User: The target is a DUF3850 domain-containing protein from Rosenbergiella, possibly just one domain of it: MAVIHELKINPEYFVEVKDGRKKAELRKADREFLRGDYLLLREWNGYRFDRQLPVKVTHILPVRDFIPGGDDWVIMSFRMVTLDDISEIISAKVNDAGESL

The starting design is a 94-residue minibinder: DKKEKIAKIFKEAAEVFQKNPDKLDKNIKEFKKILKKHFPNSSISVERYSDKDPDKTKAIIRVKGLEFTVRKGSLEFKYGKFSLSIEDGVINIQ

Backbone model:
């Protein structure tokens, strides 16, 4: 079952994701990221969160396979969410919140 | 189940909205039609909040714990604490 992970992102990178130019994130795997999970990218402007954007993880590259000292790092490839993803997203949000209908 | 039904309803509404995102009254009419199909024995509440600026006019449509807030150019869907919105072709979640 897919999970939604909230991640902070700087405004200049947020714009690149929104415009379809940035399709990957390098992150320390402080939690389990899996293919098919969603990232909710939250634009942080230094004072407060502004815009946000969901993306779906399509591939995970463990950095440790290529770089000594990369044990905790992954590169996540992702794409923009579409209407076809909505059923899965609703299921993920409802399960995280329990029986909150 | 409830989750699948809710997802189907939102997807249907979102597809209608994205075809004509600026047509507020058409979208209200189509959303009522979608909701009546899925809840034929329930009353659908529609509250329209008119504004001097037509871009700020909104309608809130409710049935069975579902809530749509529709404006010219934006759609918000709420169910419990879950919220999903569409504006400028971008899908957001809460």

Where do they meet?

Reply: The binder's first helix and fifth strand lie against a target helix carrying Leu83, Ile86, Ser87 and Ile90. Its last strand runs beside target Gln52, near Ile4, Leu40 and Pro54, and it also touches the target's tail. Nothing here is measured: all structures and binding effects are computed predictions.

User: The first trial pairs G80A with L84N. Binder Gly80 grazes target Leu101, and Leu84 rests on target Ile86. Does this reduce affinity?

Reply: Yes, predicted affinity drops sharply, and no reliable complex emerges. Polar asparagine probably suits Ile86 poorly, though either replacement could be responsible.

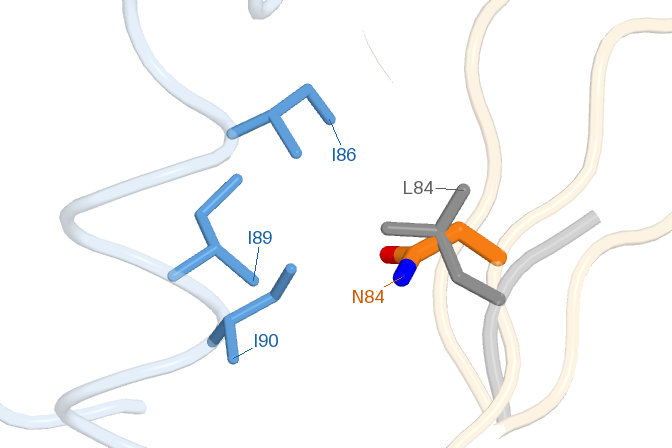
L84N near target Ile86, Ile89 and Ile90, with the old side chain gray, the new one orange and target residues blue. The close-ups each come from a single predicted structure, whose polar contacts are dashed; the text counts only contacts that most of the models share.

User: Binder Ile93 contacts target Ile4, Leu40, Pro54 and Ile89, while Gln94 hydrogen-bonds to target Lys93 through the backbone. True or false: I93M with Q94N would boost affinity.

Reply: False; modelled affinity stays about level. Met93 trades target Ile89 for Lys93, and Asn94 hydrogen-bonds to target Gln52. Methionine seems an adequate hydrophobic substitute.

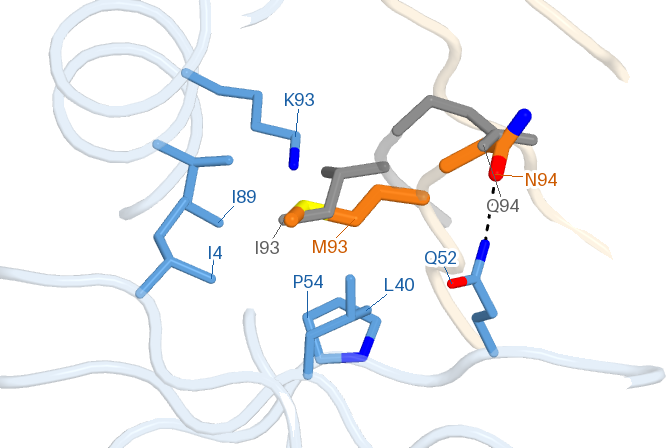
I93M and Q94N with target Ile4, Leu40, Gln52, Pro54, Ile89 and Lys93.

User: Take Q94N alone, changing the residue bonded to target Lys93. Describe how it binds compared with the running best.

Reply: It is predicted to bind about as well. Asn94 loses that bond and merely brushes target Gln52, so the bond looks dispensable. The starting design stays.

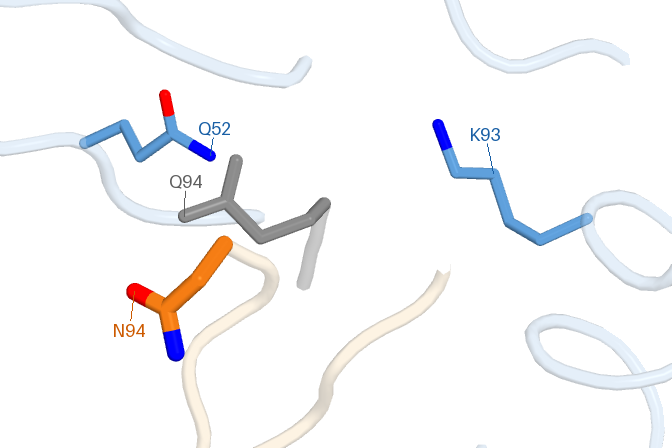
Q94N beside target Gln52 and Lys93.

User: Binder Lys3 touches target Ser91 and Val94 and hydrogen-bonds to Asn95; Leu84 meets target Ile86. Is K3L with L84Q a gain in affinity?

Reply: No, computed affinity falls steeply, with no dependable pose. Leucine cannot make lysine's side-chain hydrogen bond, and glutamine brings an amide to a greasy surface. Either might hurt.

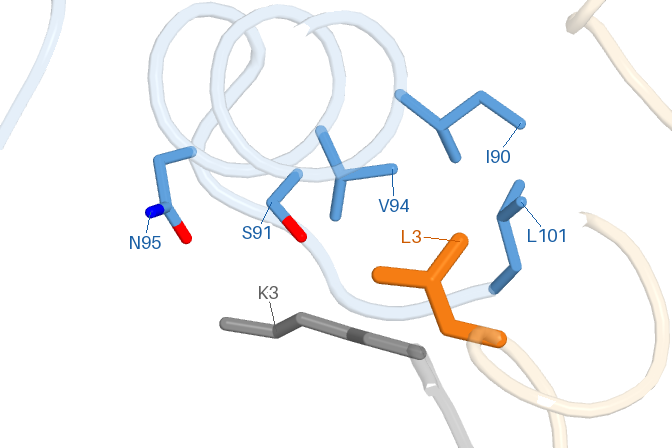
K3L near target Ile90, Ser91, Val94, Asn95 and Leu101.

User: Binder Ile86 skims target Leu83, and Asn92 lies against target Gln52. Characterise the effect of I86V with N92M.

Reply: Favourable: predicted binding improves, and this becomes the running best. Binder Val86 makes no lasting contact, but Met92 reaches target Phe14, Lys18 and Arg51. Its flexible, nonpolar chain suits an aromatic ring and the hydrocarbon stems of charged residues, a plausible but unisolated source of the gain.

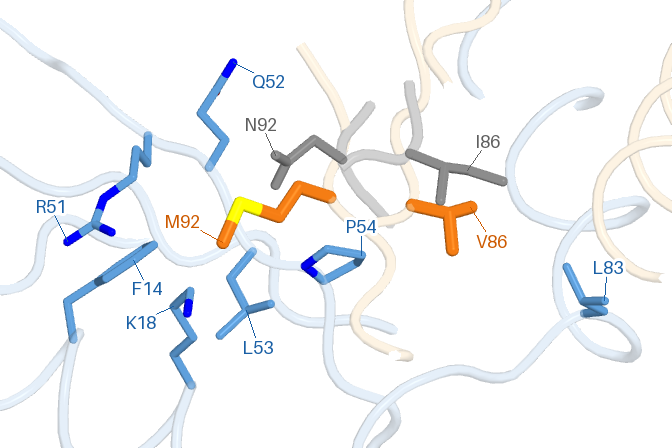
N92M and I86V with target Phe14, Lys18, Arg51, Gln52 and Leu83.

User: Binder Lys2 now contacts target Glu99 and Leu101, and Ile93 covers target Leu40, Pro54 and Ile89. Determine whether binding rises after K2E with I93A.

Reply: No, it is predicted to fall. Glu2 lets go of the target, and Ala93 keeps only the backbone bond to target Gln52. Lost hydrophobic packing and a negative charge near the acidic tail could both contribute.

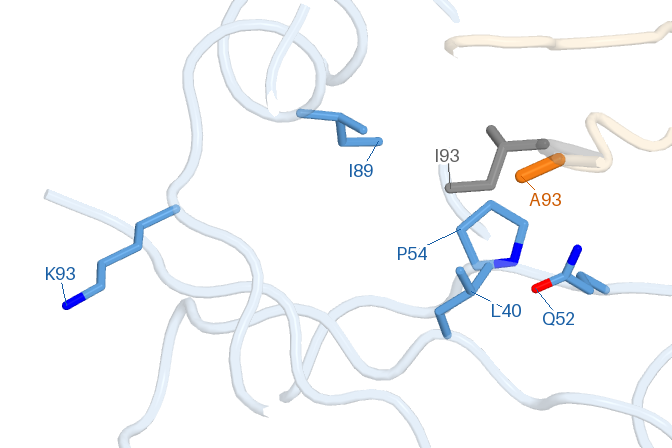
I93A with target Leu40, Gln52, Pro54, Ile89 and Lys93.

User: Binder Met92 sits on target Phe14, Lys18 and Arg51, while Gln94 grazes target Asp50, Gln52 and Lys93. Does M92A with Q94Y reduce affinity?

Reply: Yes, modelled affinity decreases. Both new residues make only glancing contacts, and binder Ile93 loses its backbone bond to target Gln52. Methionine's reach may help hold this strand in place, although the tyrosine could share the blame.

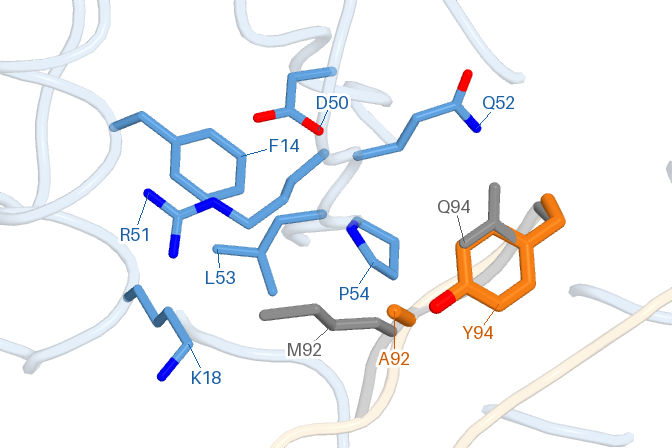
M92A and Q94Y near target Phe14, Lys18, Arg51, Gln52 and Pro54.

User: Binder Asp25 has no steady target contact; Ile93 touches target Leu40, Pro54 and Ile89. True or false: D25E with I93M would boost affinity.

Reply: True, predicted affinity goes up, and both carry forward. Glu25 stays off the interface, while Met93 keeps those partners and adds target Lys93. The longer chain may fill the site better, but I93M gave no gain alongside Q94N, so context or D25E may matter.

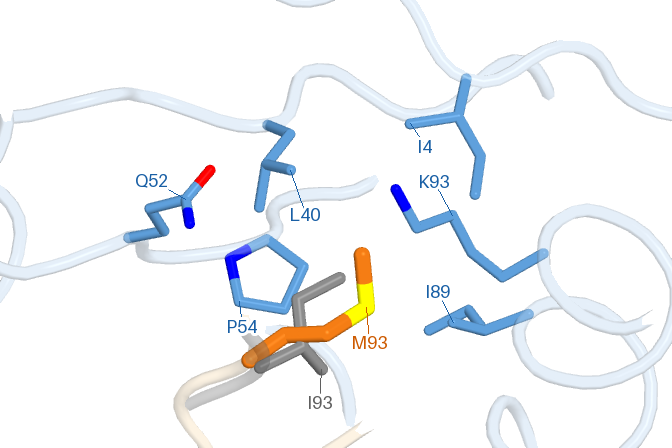
I93M among target Ile4, Leu40, Gln52, Pro54, Ile89 and Lys93.

User: Consider K2N, A7T, K11R and I91V. In order, the old residues graze target Asp96, touch Ser87, touch Leu83, and span Val81, Thr82, Leu83 and Ile86. Describe how this variant compares.

Reply: It is expected to bind far more weakly. Binder Arg11 forms a salt bridge with target Asp84 and Thr7 adds target Ile90, but Val91 loses target Thr82 and Leu83, and binder Phe10 and position 11 also leave Leu83. Thinner packing there may outweigh the new contacts.

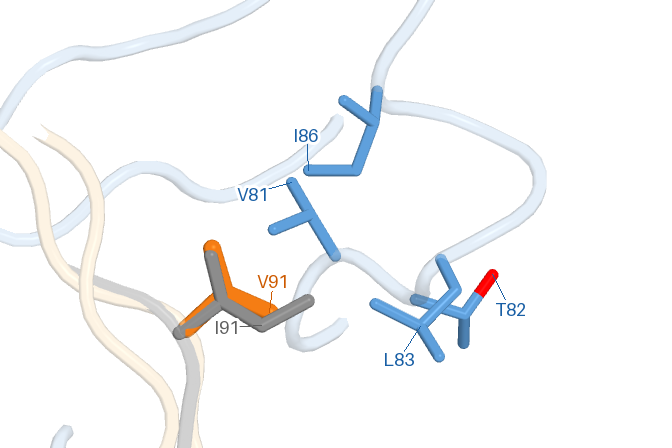
I91V beside target Val81, Thr82, Leu83 and Ile86.

User: Binder Lys2 grazes target Asp96, Lys3 contacts Ile90, Ser91, Val94 and Asp96, Ala7 meets Ser87, and Met93 covers Leu40, Pro54, Ile89 and Lys93. Is K2N, K3I, A7T and M93S a gain in affinity?

Reply: No, computed affinity is greatly reduced. Binder Ser93 retains only target Pro54 and the Gln52 backbone bond, while Ile3 touches just target Val94 and Leu101. As with alanine, a short residue at 93 probably leaves hydrophobic surface uncovered, though the other replacements cloud the cause.

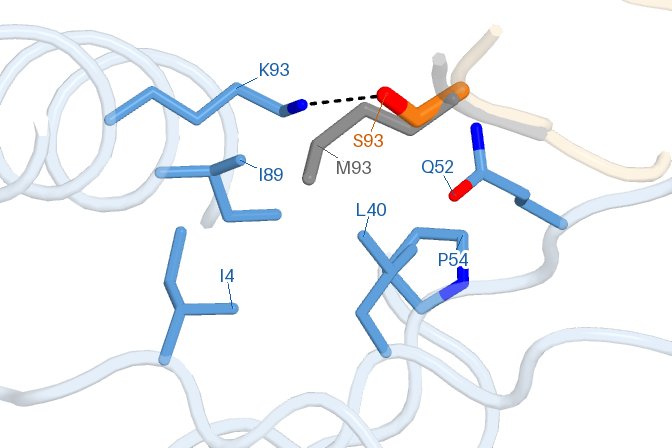
M93S with target Ile4, Leu40, Gln52, Pro54, Ile89 and Lys93.

User: Binder Leu84 still rests on target Ile86. Characterise the effect of L84Q alone.

Reply: Strongly unfavourable: predicted binding suffers badly. Gln84 only brushes target Ile86 and Ile89, and binder Phe10 loses target Leu83. This replacement does the damage by itself, presumably because a polar amide fits poorly among isoleucines. That could also explain both earlier losses involving this position.

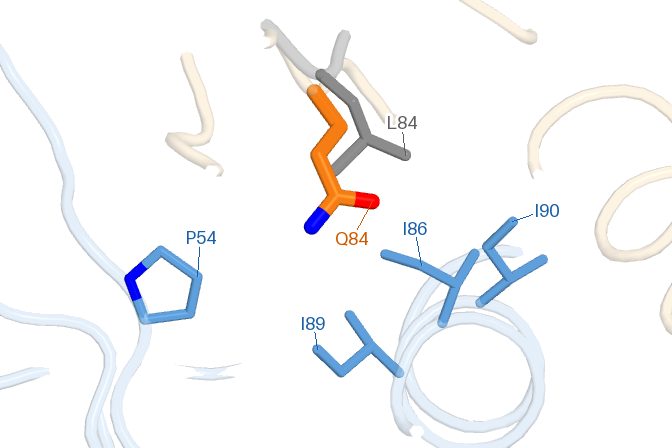
L84Q near target Pro54, Ile86, Ile89 and Ile90.

User: Binder Lys2 grazes target Asp96, Ala14 touches target Leu83, and Glu4 and Ser45 lack steady contacts. Determine whether binding rises after K2N, E4K, A14G and S45T.

Reply: No, it stays roughly flat in the model, so none is kept. Gly14 barely reaches target Leu83, but binder Glu15 and Gln18 now touch it, perhaps compensating. The other three make no lasting contact, suggesting they are peripheral here.

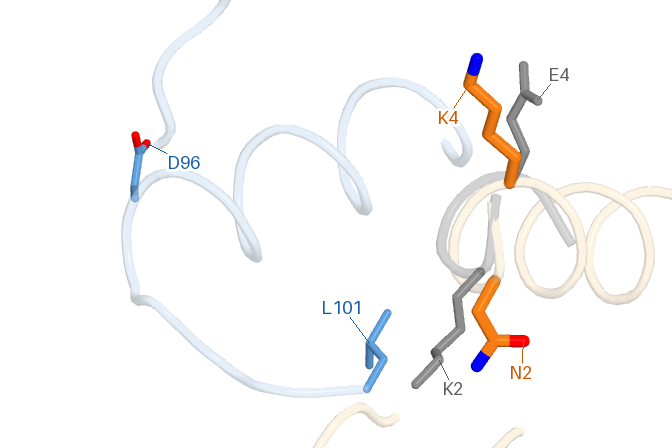
K2N and E4K with target Asp96 and Leu101.

User: Binder Ala7 meets target Ser87, Lys11 touches Leu83, Glu15 skims it, and Leu84 sits on Ile86. Does combining A7L, K11L, E15D and L84Y reduce affinity?

Reply: Yes, predicted affinity decreases greatly. Yet Leu7 adds target Ile86, Leu11 keeps Leu83, and Tyr84 reaches Ile86, Ile89 and Ile90. These contacts do not explain the loss. Extra bulk may disturb the fit, since binder Lys3 loses target Val94 and Phe82 loses target Lys93.

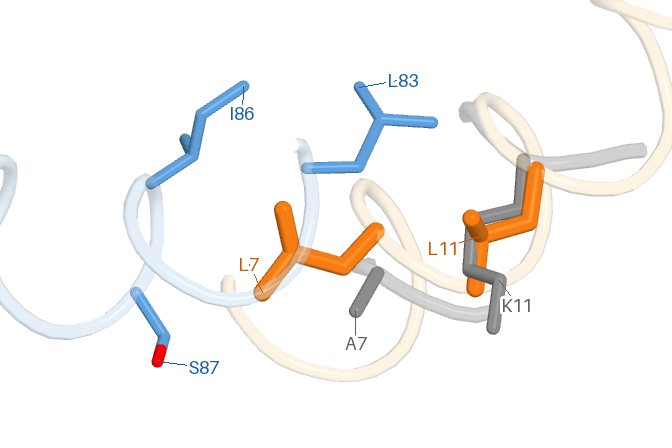
A7L and K11L by target Leu83, Ile86 and Ser87, with the old binder laid onto the new pose.

User: Binder Asp1 has no steady contact, Lys3 spans target Ile90, Ser91, Val94 and Asp96, Ala7 touches Ser87, and Ala14 touches Leu83. True or false: D1H, K3S, A7Y and A14V would boost affinity.

Reply: False; computed affinity goes down. Tyr7 gains hydrogen bonds to target Asp84 and the Leu83 backbone, but Ser3 loses target Asp96, and binder Ile91 slips off target Val81 and Thr82. The large ring may shift the binder, though its effect is not isolated.

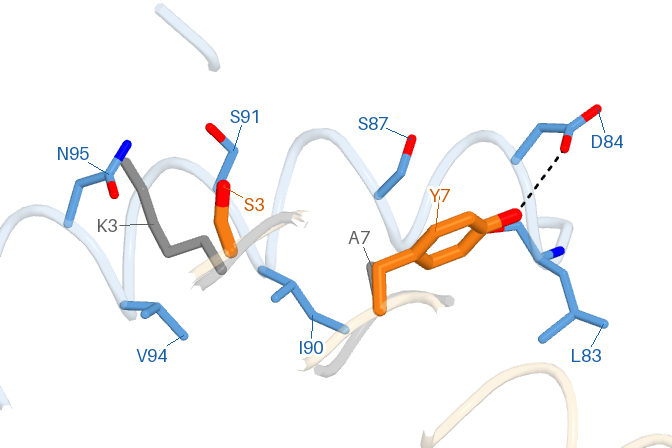
K3S and A7Y near target Leu83, Asp84, Ser87, Ile90, Ser91 and Val94.

User: Binder Ile6 just grazes target Ile90. Describe how I6M compares with the running best.

Reply: It is predicted to bind more tightly and takes over. Met6 settles on target Val94, while binder Lys3 gains target Asn95 and Tyr79 gains target Gly98. The longer, unbranched chain probably reaches hydrophobic surface that isoleucine misses.

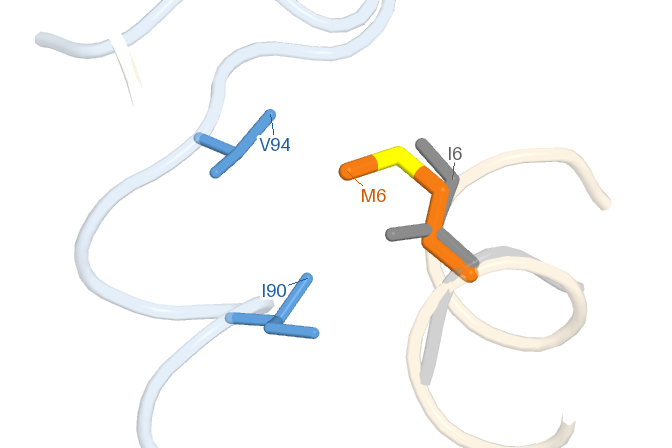
I6M beside target Ile90 and Val94.

User: Binder Phe39, Gly65 and Val86 lack steady contacts, and Lys81 brushes target Ser100. Is F39L, G65A, K81D and V86L a gain in affinity?

Reply: Yes, modelled affinity improves, and all carry forward. Leu39 touches target Leu101, Ala65 meets target Glu99, and binder Lys2 hydrogen-bonds to the backbone of target Asn95 and Asp96. Binder Asp81 and Leu86 make no lasting contact. A better grip on the tail is the likely reason, with the credit undivided among the replacements.

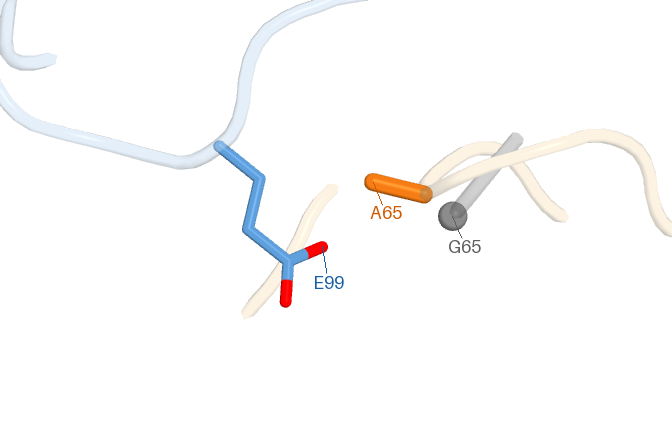
G65A next to target Glu99.

User: Binder Ile91 lies on target Val81, Thr82 and Ile86. Characterise the effect of I91K.

Reply: Very unfavourable: predicted binding suffers greatly, and no trustworthy pose remains. Burying a charge against this largely nonpolar patch is probably too costly.

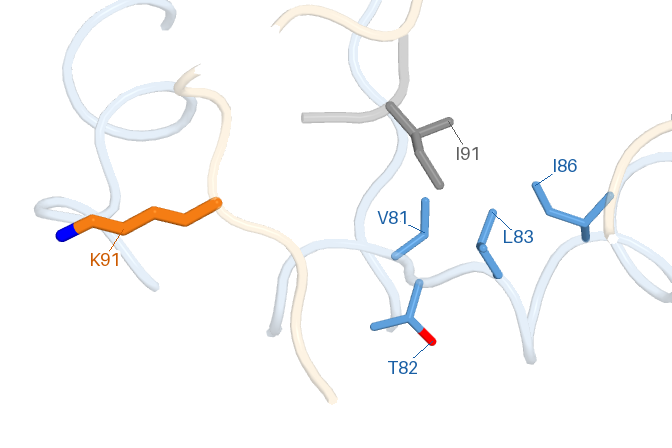
I91K near target Val81, Thr82, Leu83 and Ile86, with the variant laid onto the earlier design's pose.

User: Binder Ala65 touches target Glu99, and Leu66 touches target Leu101. Determine whether binding rises after A65V with L66I.

Reply: No, computed binding falls. Ile66 keeps target Leu101, but Val65 loses Glu99, and binder Lys2 and Lys3 lose bonds to the tail. Branching close to the backbone may distort the surface that holds it.

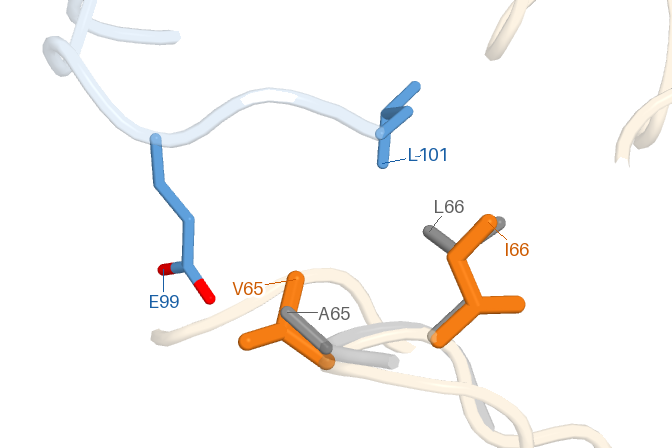
A65V and L66I with target Glu99 and Leu101.

User: Binder Lys3 has a salt bridge to target Asp96 and bonds to the Ser91 and Val94 backbone. Lys5 touches target Leu101, Ala7 touches Ser87, and Glu15 skims Leu83. Does K3Q, K5W, A7Y and E15M reduce affinity?

Reply: Yes, predicted affinity decreases sharply. Gln3 touches only target Leu101, Trp5 has no steady contact, and binder Lys2 loses its hold on the tail. Tyr7 adds target Ile86, while Met15 still skims Leu83. Losing the lysines' contacts is a plausible cause, as is crowding by tyrosine.

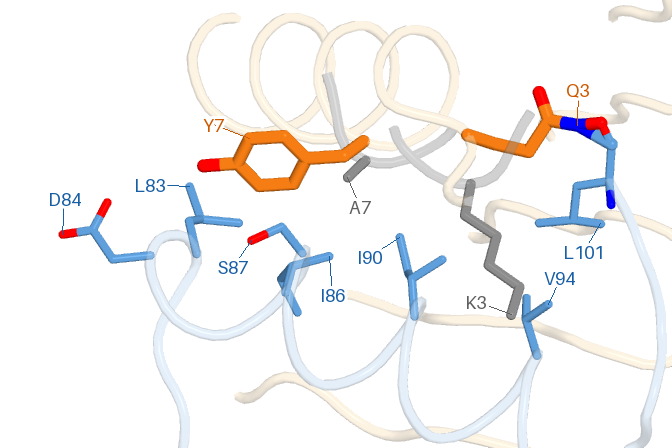
K3Q and A7Y near target Leu83, Ile86, Ser87, Ile90, Val94 and Leu101.

User: Which design is best overall, and what does this target want?

Reply: The best carries I6M, D25E, F39L, G65A, K81D, I86L, N92M and I93M. It has a confidently modelled interface and is predicted to bind far better than the start: DKKEKMAKIFKEAAEVFQKNPDKLEKNIKEFKKILKKHLPNSSISVERYSDKDPDKTKAIIRVKALEFTVRKGSLEFKYGDFSLSLEDGVIMMQ

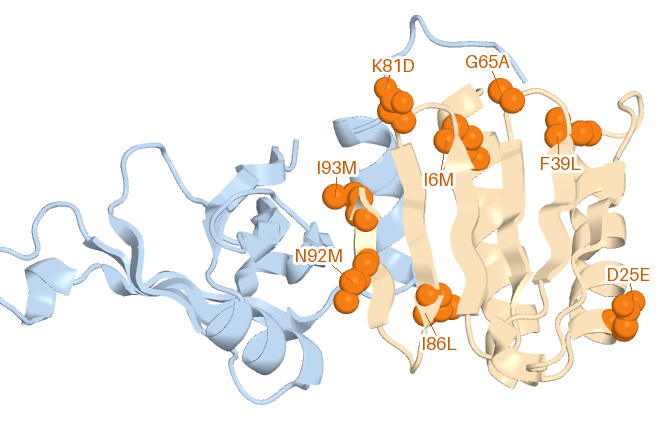
The final complex, target pale blue and binder pale orange, with side chains that differ from the start as orange spheres.

The predictions favour a closely fitted hydrophobic core: binder Leu84 against target Ile86 and Ile90, and binder Ile91 against target Val81, Thr82 and Ile86. Methionine suits the places needing reach. Binder Met6 covers target Ile90 and Val94, the clearest single gain; Met92 covers target Phe14, Lys18 and Arg51; and Met93 covers target Ile4, Leu40, Pro54 and Ile89 while pairing its backbone with Gln52.

With less certainty, since these positions changed in groups, they favour binder Lys3 near target Asp96, a small Ala7 facing target Ser87, and Leu39, Ala65 and Leu66 cradling the target's tail.

They argue against polar or charged replacements at binder positions 84 and 91 and, more tentatively, against short side chains at 92 and 93, extra bulk at 7 and 84, and added branching near the backbone at 65 and 66.